The target was a protein from Alphaproteobacteria containing a GntR-type helix-turn-helix domain. The site lay toward its C-terminal end, across several helices and their adjoining loops, and the binder was a 65-residue helical minibinder.

Target sequence: MKSERVVLIREHVRKAIESGAIGVGQKLPTERELAAQFDVPRSAVRAAIVPLEFAGIVKREVGRGTYVLAPMARQAPQGDEEVDASPTDLLDAAMSCYPAICEVAALRATRADLQAIEECLGRVEAARDNEEYRRHDAAFHMAIARATHNRLLVELNAVIDRALGRMHWGDIELIEGDFHDHRLIFEALMKRNADLARRRMVAHLAGARMVVASHAAAPNP

Starting binder: MSLSERTREEAEALFAEVEADPALQARFERELARAIREAGVEDDPAMMENIRRLHVRVFMPRQRR

Predicted complex (target, then binder):
């Protein structure tokens, strides 16, 4: 259950944006100003704004403030399900995060963590269609994130996981016919080779990018 | 029955098709070398082979059109 104060702050800001009281391109009140207005710590204000930032309603620019983006709240009755990211955007985000998460996991995973990752790997390797593959692939990456024992890295992975789950993939097939990539990443984790685990995750995502790019290309004459 | 098993068989057939045509093979090897460099796997034979298998599946449909 979220703090009552955090929810009140979020709704206040959301309504101000929806009504146009704070227009597209304008700054929100500072975290300090909102904290004073609602008589809360600045951390509570930050917690209130984060979901709006993830939803693309606002953008935080470090040192410059938080700005209103497009008013997306009225288009979707279901909130977070409106992440409007292309497969390319998603792979860029994964490439920025997943290799580093792998690197940390190689150093911190317990034996129980490695067993959980191996269980997800087995399901990826047994997948019979793209829907199964995507589900178990997401679980594989989340198991690696949990093996970092760092709540922020788990939350970072969860952002990408939610976007993957809401993506309209059309006819893009992300399944590689030989699932050795995931096993090779797991083997690097088992060896505690952080650099190899990172590099293999980079290569794996490069392969996924190649598949996505092939679906965007015009047919050869 | 598994996707992995079907995909392996498909890749083998595509490799055979590429190998049967020297011009096609030359083009495939050139594009593959680029893909390997972009993926950064020149010193990782296992990942290189995975990239090779994936690449032939992307490459061959473009050639048949």
């Amino acid at each position: 259950m979220k703090s009552e104060r955090v929810v009140l702050i979020r709704e206040h800001v959301r309504k101000a944006i929806e009504s146009g009281a704070i227009g597209v391109g304008q700054k929100l009140p500072t975290e300090r100003e909102l904290a004073a207005q609602f008589d809360v710590p600045r951390s509570a204000v930050r917690a209130a704004i984060v979901p709006l930032e993830f939803a693309g309603i606002v953008k935080r620019e470090v040192g410059r403030g938080t700005y209103v983006l497009a008013p997306m709240a009225r288009q979707a009755p279901q909130g977070d399900e409106e992440v409007d990211a292309s497969p390319t955007d998603l792979l860029d985000a994964a490439m920025s995060c997943y290799p580093a998460i792998c690197e940390v996991a190689a150093l911190r995973a317990t034996r129980a963590d490695l067993q959980a990752i191996e269980e997800c790997l087995g399901r990826v390797e047994a997948a019979r269609d793209n829907e199964e593959y995507r589900r178990h692939d997401a679980a594989f990456h989340m198991a690696i994130a949990r093996a970092t024992h760092n709540r922020l890295l788990v939350e970072l992975n969860a952002v990408i996981d939610r976007a993957l789950g809401r993506m309209h993939w059309g006819d893009i097939e992300l399944i590689e016919g030989d699932f050795h990539d995931h096993r090779l990443i797991f083997e690097a984790l088992m060896k505690r080779n952080a650099d190899l685990a990172r590099r293999r995750m980079v290569a794996h995502l490069a392969g996924a990018r190649m598949v996505v790019a092939s679906h965007a290309a015009a047919p050869n004459p | 029955m598994s996707l992995s098993e079907r995909t392996r068989e498909e890749a083998e057939a595509l490799f055979a098709e590429v190998e049967a045509d020297p011009a096609l093979q030359a083009r495939f090897e050139r594009e593959l070398a680029r893909a390997i460099r972009e993926a950064g796997v020149e010193d990782d034979p296992a990942m290189m082979e995975n990239i090779r298998r994936l690449h032939v599946r992307v490459f061959m449909p473009r050639q048949r059109r």

Every structure and every effect on binding below came from computation, and none from an experiment.

At the start, the binder's first helix lay against target R128, E176 and F179, while its third ran from target D181 and L184 to M210, V211 and S214. All residues numbered above 65 belong to the target, and the others named here to the binder.

## Variant 1: T7Y/R62K

Predicted affinity after T7Y/R62K stood level with that of the starting design, which remained the running best. Tyrosine in helix 1 rested on target E176 just as threonine had, finding no new partner for its ring. In helix 3, R62K gave up only a glancing touch on target N220.

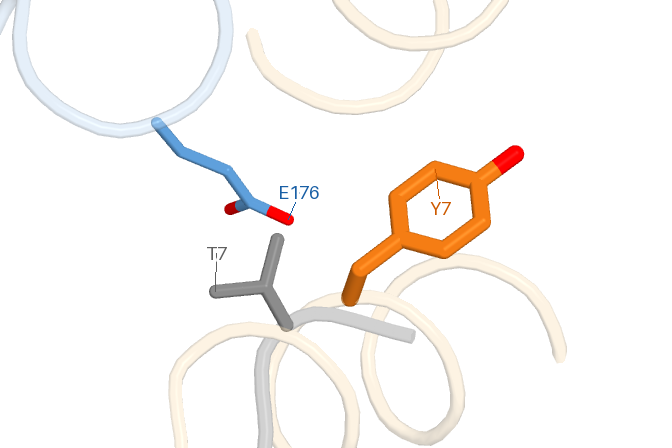
T7Y beside target E176, with the old binder laid onto the new pose (old side chain gray, new one orange, target residues blue). Only one of the repeated predictions is pictured each time, with dashes for its possible hydrogen bonds; only those that persist from model to model count as bonds in the text.

## Variant 2: L3I

Consider L3I, which tended to leave modelled binding alone. Leucine in helix 1 had leaned on target R128 and F179. Isoleucine lay along A127, R128 and D129, with a backbone hydrogen bond to A127, apparently an even trade.

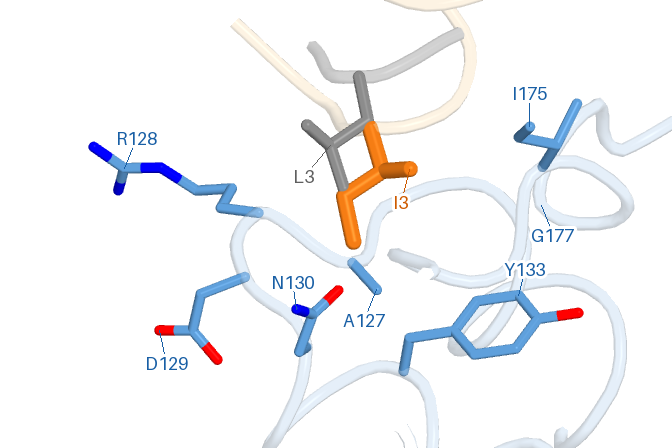
L3I with the target stretch from A127 to N130.

## Variant 3: D44E/R57E

The predicted affinity class for D44E/R57E was severely compromised. Binder D44, in a loop, had formed a salt bridge with target R200, while R57 had no regular partner. The variant could not be placed reliably. Reversing a charge near an acidic target loop may have hurt, but neither edit was tested alone.

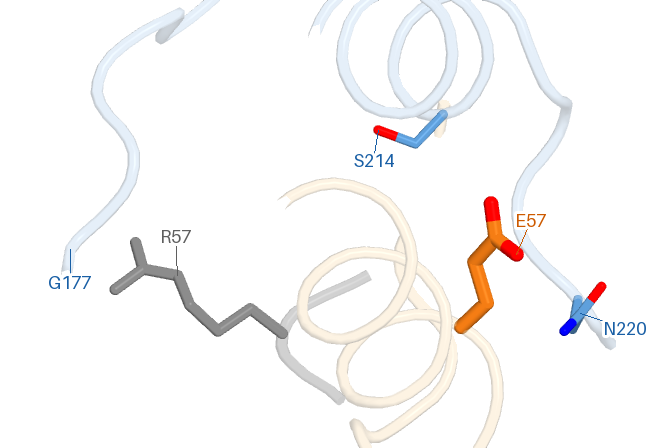
R57E overlaid on the earlier pose, with target G177, S214 and N220.

## Variant 4: A39Q

Computed affinity after A39Q roughly matched that of the running best. Alanine in helix 2 had only grazed target A203 and A206, whereas the longer glutamine settled against A206. Binder R57 also gained a salt bridge to target D178, without a net benefit.

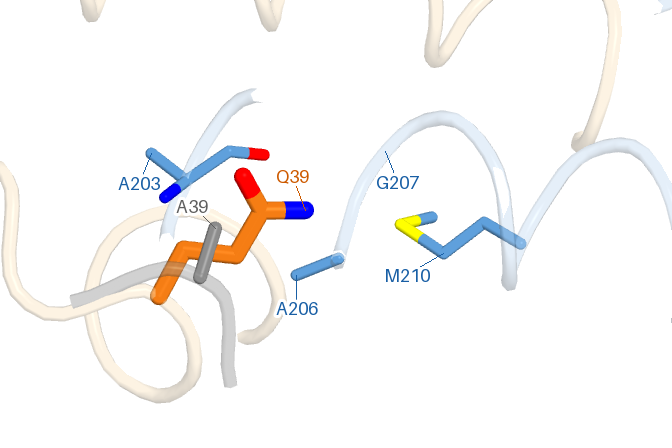
A39Q with target A203, A206, G207 and M210.

## Variant 5: T7A/R8F

Consider T7A/R8F, which improved predicted binding and became the running best, so both edits were carried forward. Position 7 moved from target E176 to G177, where the lack of a side chain may let a small alanine sit close. Neither arginine nor phenylalanine at position 8 held a lasting contact, so the contacts did not settle why the pair helped.

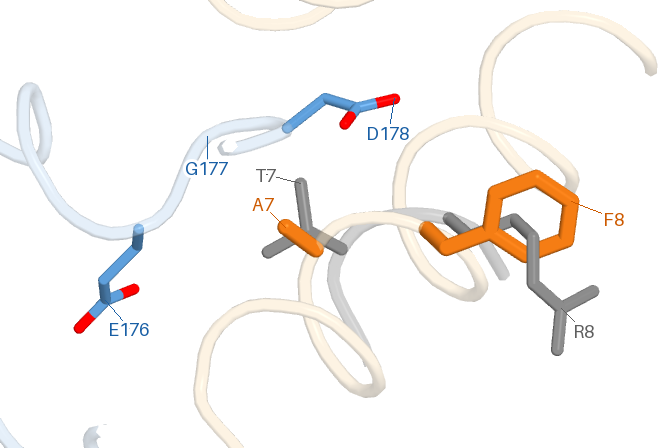
T7A/R8F with target E176, G177 and D178.

## Variant 6: L3N/A7F

For L3N/A7F, expected affinity was badly compromised. Binder L3 had covered target A127 to D129 and F179, and A7 had sat against G177. No dependable pose emerged afterward. Losing a hydrophobic side chain, crowding the loop with a ring, or both could have been responsible.

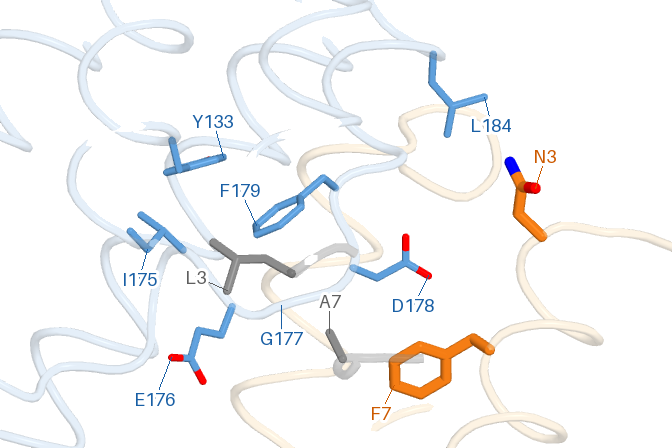
L3N/A7F overlaid on the earlier pose, with target residues including I175 to F179.

## Variant 7: A7P/R53D

Predicted affinity after A7P/R53D stood far below that of the running best. Position 7 left target G177, and position 53 lost its salt bridge to target D178. The binder shifted, bringing both new residues against F179. Proline can disrupt a helix and aspartate would repel D178, so either edit was a plausible cause.

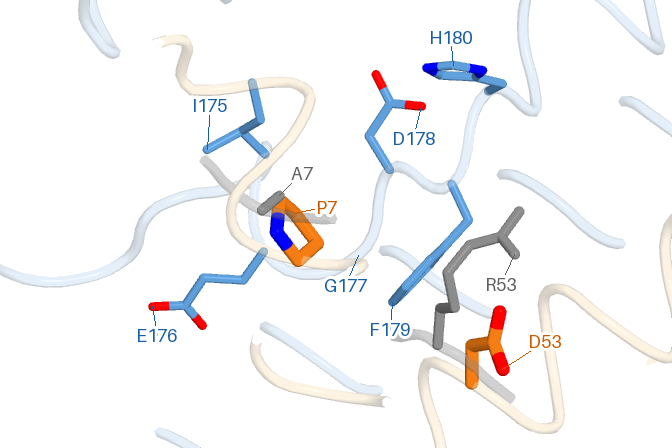
A7P/R53D with the target stretch from I175 to H180.

## Variant 8: L54S/R57K

Take L54S/R57K, which greatly worsened modelled binding. Binder L54 had nestled against target G207 and V211, a nonpolar patch suited to leucine, while R57 only brushed E173 and G177. The variant had no trustworthy placement. Lost hydrophobic packing was a likely contributor, though the pair was not separated.

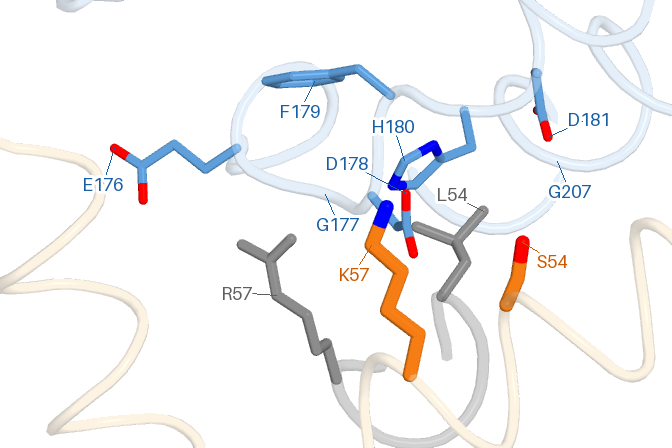
L54S/R57K overlaid on the earlier pose, with target E176 to D181 and G207.

## Variant 9: N50S

The computed affinity class for N50S was essentially unaltered. Asparagine in helix 3 had touched target H180 and hydrogen-bonded to D181. Serine kept only the hydrogen bond, suggesting that a small polar group was enough here.

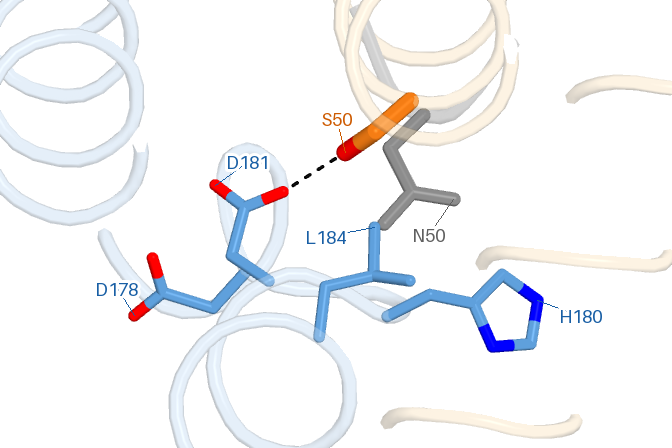
N50S with target D178, H180, D181 and L184.

## Variant 10: A7W/L54F

Modelled affinity after A7W/L54F fell far below that of the running best. Tryptophan met target E176 in place of G177, and phenylalanine added M210 to leucine's contacts with G207 and V211. However, the binder shifted and its R53 lost the salt bridge to target D178. The two rings together may have been too bulky for the earlier fit.

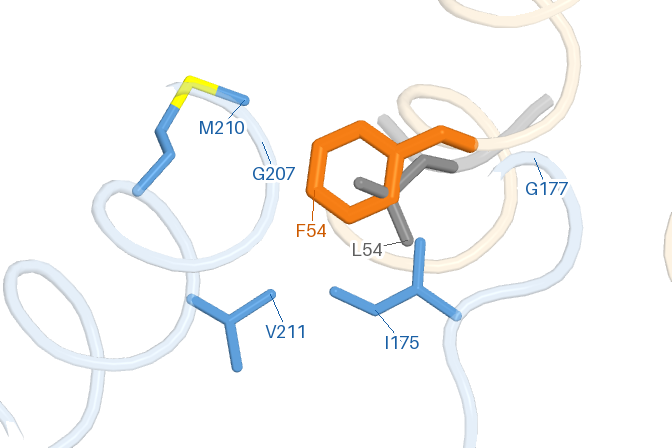
L54F with target I175, G177, G207, M210 and V211.

## Variant 11: L3F/L54S

Consider L3F/L54S, which worsened predicted binding. Phenylalanine kept target R128 and D129 and reached I175, but lost F179 and the backbone hydrogen bond to A127. Serine left the G207/V211 patch for G177. This again hinted that position 54 needed a hydrophobic side chain, although L3F may have shared the blame.

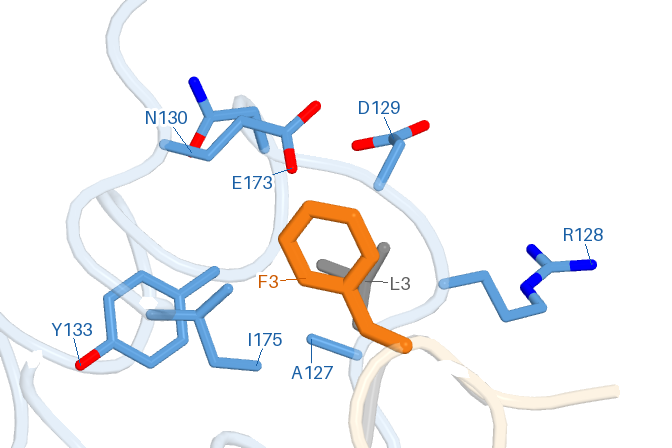
L3F with target residues including A127, R128, D129 and I175.

## Variant 12: A39M/D43Q

For A39M/D43Q, predicted affinity was heavily compromised. Binder A39 had rested on target A203, and loop residue D43 had no consistent partner. No reliable pose remained to explain the loss. Glutamine had been tolerated at position 39 in the starting design, so size alone was a doubtful explanation.

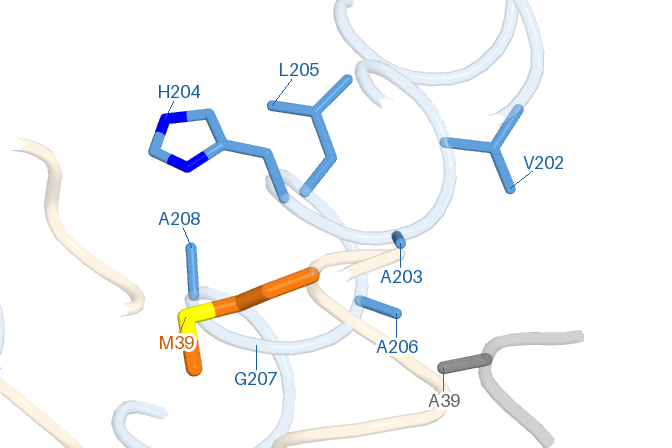
A39M overlaid on the earlier pose, with target V202 to A208.

## Variant 13: M47P

Expected affinity after M47P stood below that of the running best. Methionine in helix 3 had reached across target D181, L184, R200 and A203, while proline retained only L184. Binder R53 also lost its salt bridge. A long, flexible side chain probably filled the space between the target helices in a way that proline's short ring could not.

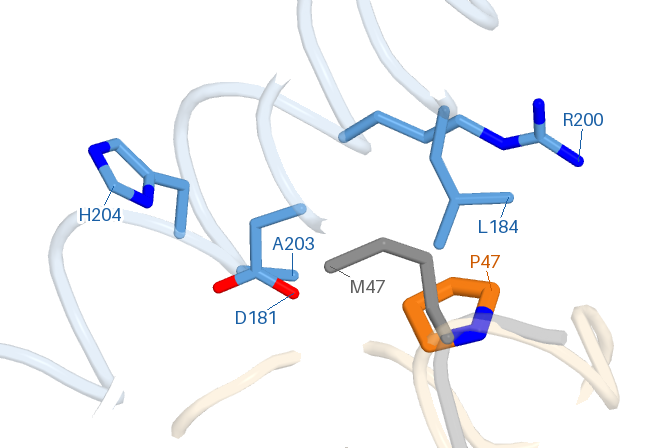
M47P with target D181, L184, R200, A203 and H204.

## Variant 14: A7L/M47P

Take A7L/M47P, which sharply weakened computed binding. With alanine no longer at target G177 and methionine no longer spanning L184 and its neighbors, the binder found no convincing pose. The drop exceeded that of M47P alone, suggesting that leucine at position 7 added a cost in this setting.

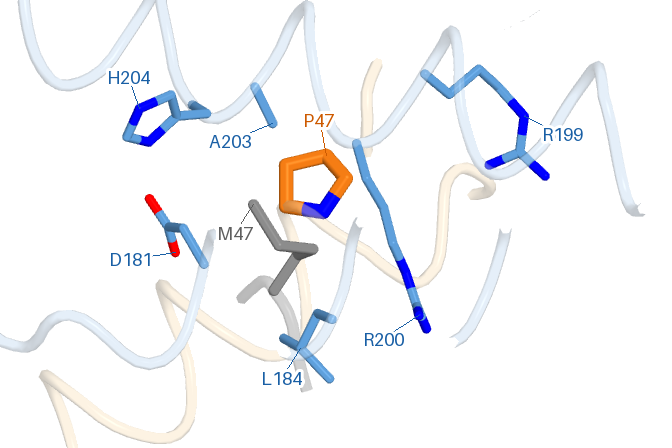
M47P overlaid on the earlier pose, with target residues including D181, L184, R200 and A203.

## Variant 15: S4R/M47E

The predicted affinity class for S4R/M47E was severely compromised. Binder S4 had touched target F179, and M47 had lain among D181, L184, R200 and A203. The new pose was too uncertain to read. Glutamate beside acidic D181 and nonpolar L184 seemed a poor match, though the bulky arginine could also have mattered.

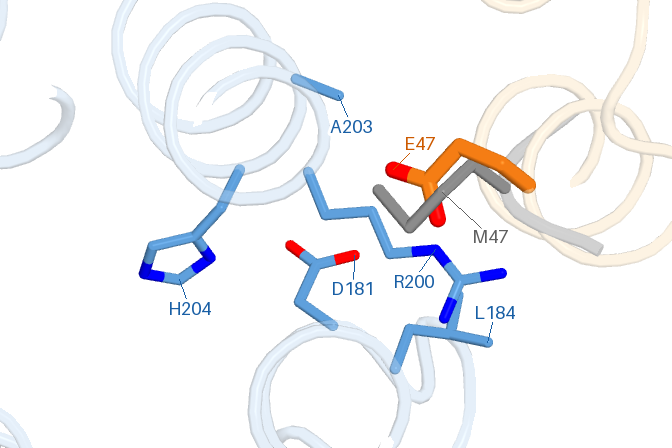
M47E with target D181, L184, R200, A203 and H204.

## Variant 16: V58S

Modelled affinity after V58S stood about level with that of the running best. Valine had touched target V211, and serine held no stable contact. This part of helix 3 may have contributed little, or new contacts from binder F8, N50 and R53 to target F179 may have compensated.

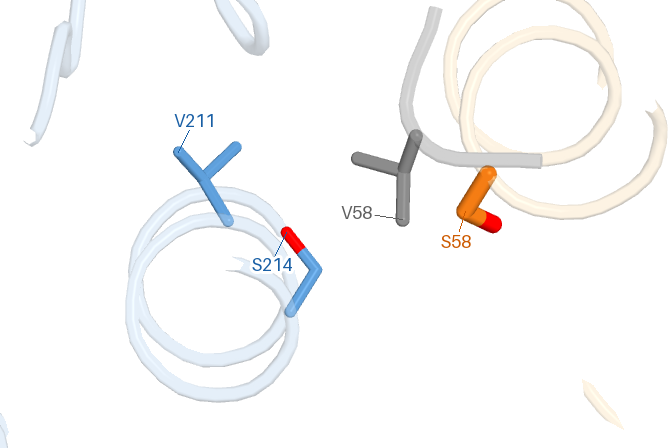
V58S with target V211 and S214.

## Variant 17: H55F

Consider H55F, which improved predicted binding and became the running best. Histidine in helix 3 had only skimmed target M210, whereas phenylalanine packed against it, plausibly because a nonpolar ring suits methionine's sulfur and carbon chain. Target F179 also traded binder L3 and S4 for A7, F8 and a hydrogen bond from N50 to its backbone. Similar rearrangements had accompanied V58S without a gain, making the M210 contact the likelier reason.

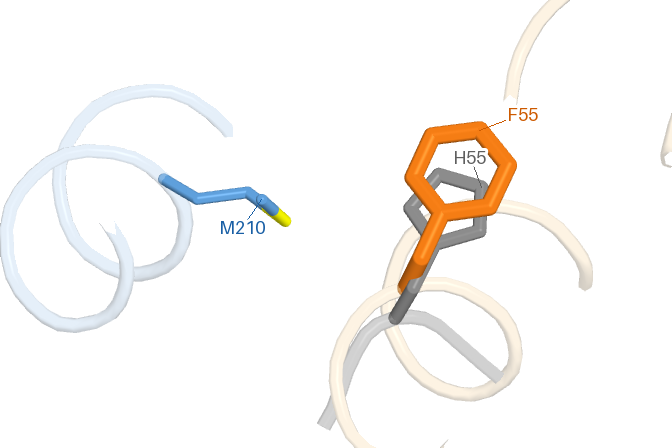
H55F with target M210.

The best design overall was variant 17, which carried T7A/R8F/H55F. It was predicted to bind better than the start, with a confidently modelled interface.

Final binder: MSLSERAFEEAEALFAEVEADPALQARFERELARAIREAGVEDDPAMMENIRRLFVRVFMPRQRR

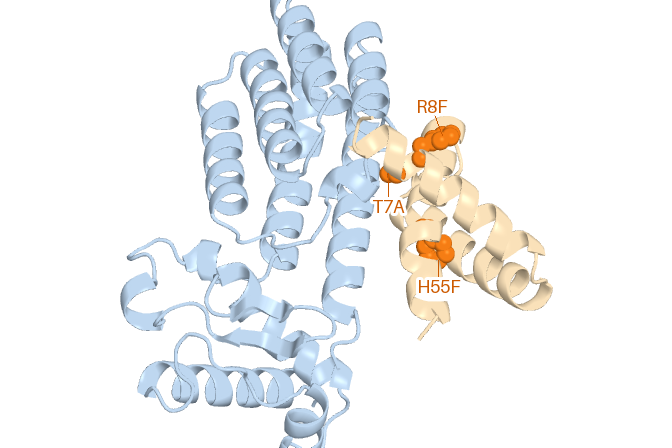
The final complex, with the target pale blue, the binder pale orange and the T7A/R8F/H55F side chains as orange spheres.

The predictions favored a hydrophobic face on binder helix 3: a long, flexible M47 against target L184 and A203, a medium-sized L54 over G207 and V211, and an aromatic F55 on M210. Polar contacts bordered it, with asparagine or serine at position 50 bonding to target D181, and binder D44 and R57 pairing with target R200 and E176. On helix 1, they favored leucine or isoleucine at position 3 beside target R128, and a small A7 together with F8, both finally against target F179.

They disfavored proline at position 47. On the weaker evidence of paired edits, they also argued against acids at positions 47, 53 and 57, serine or phenylalanine at 54, and replacing A7 with proline or a bulky residue.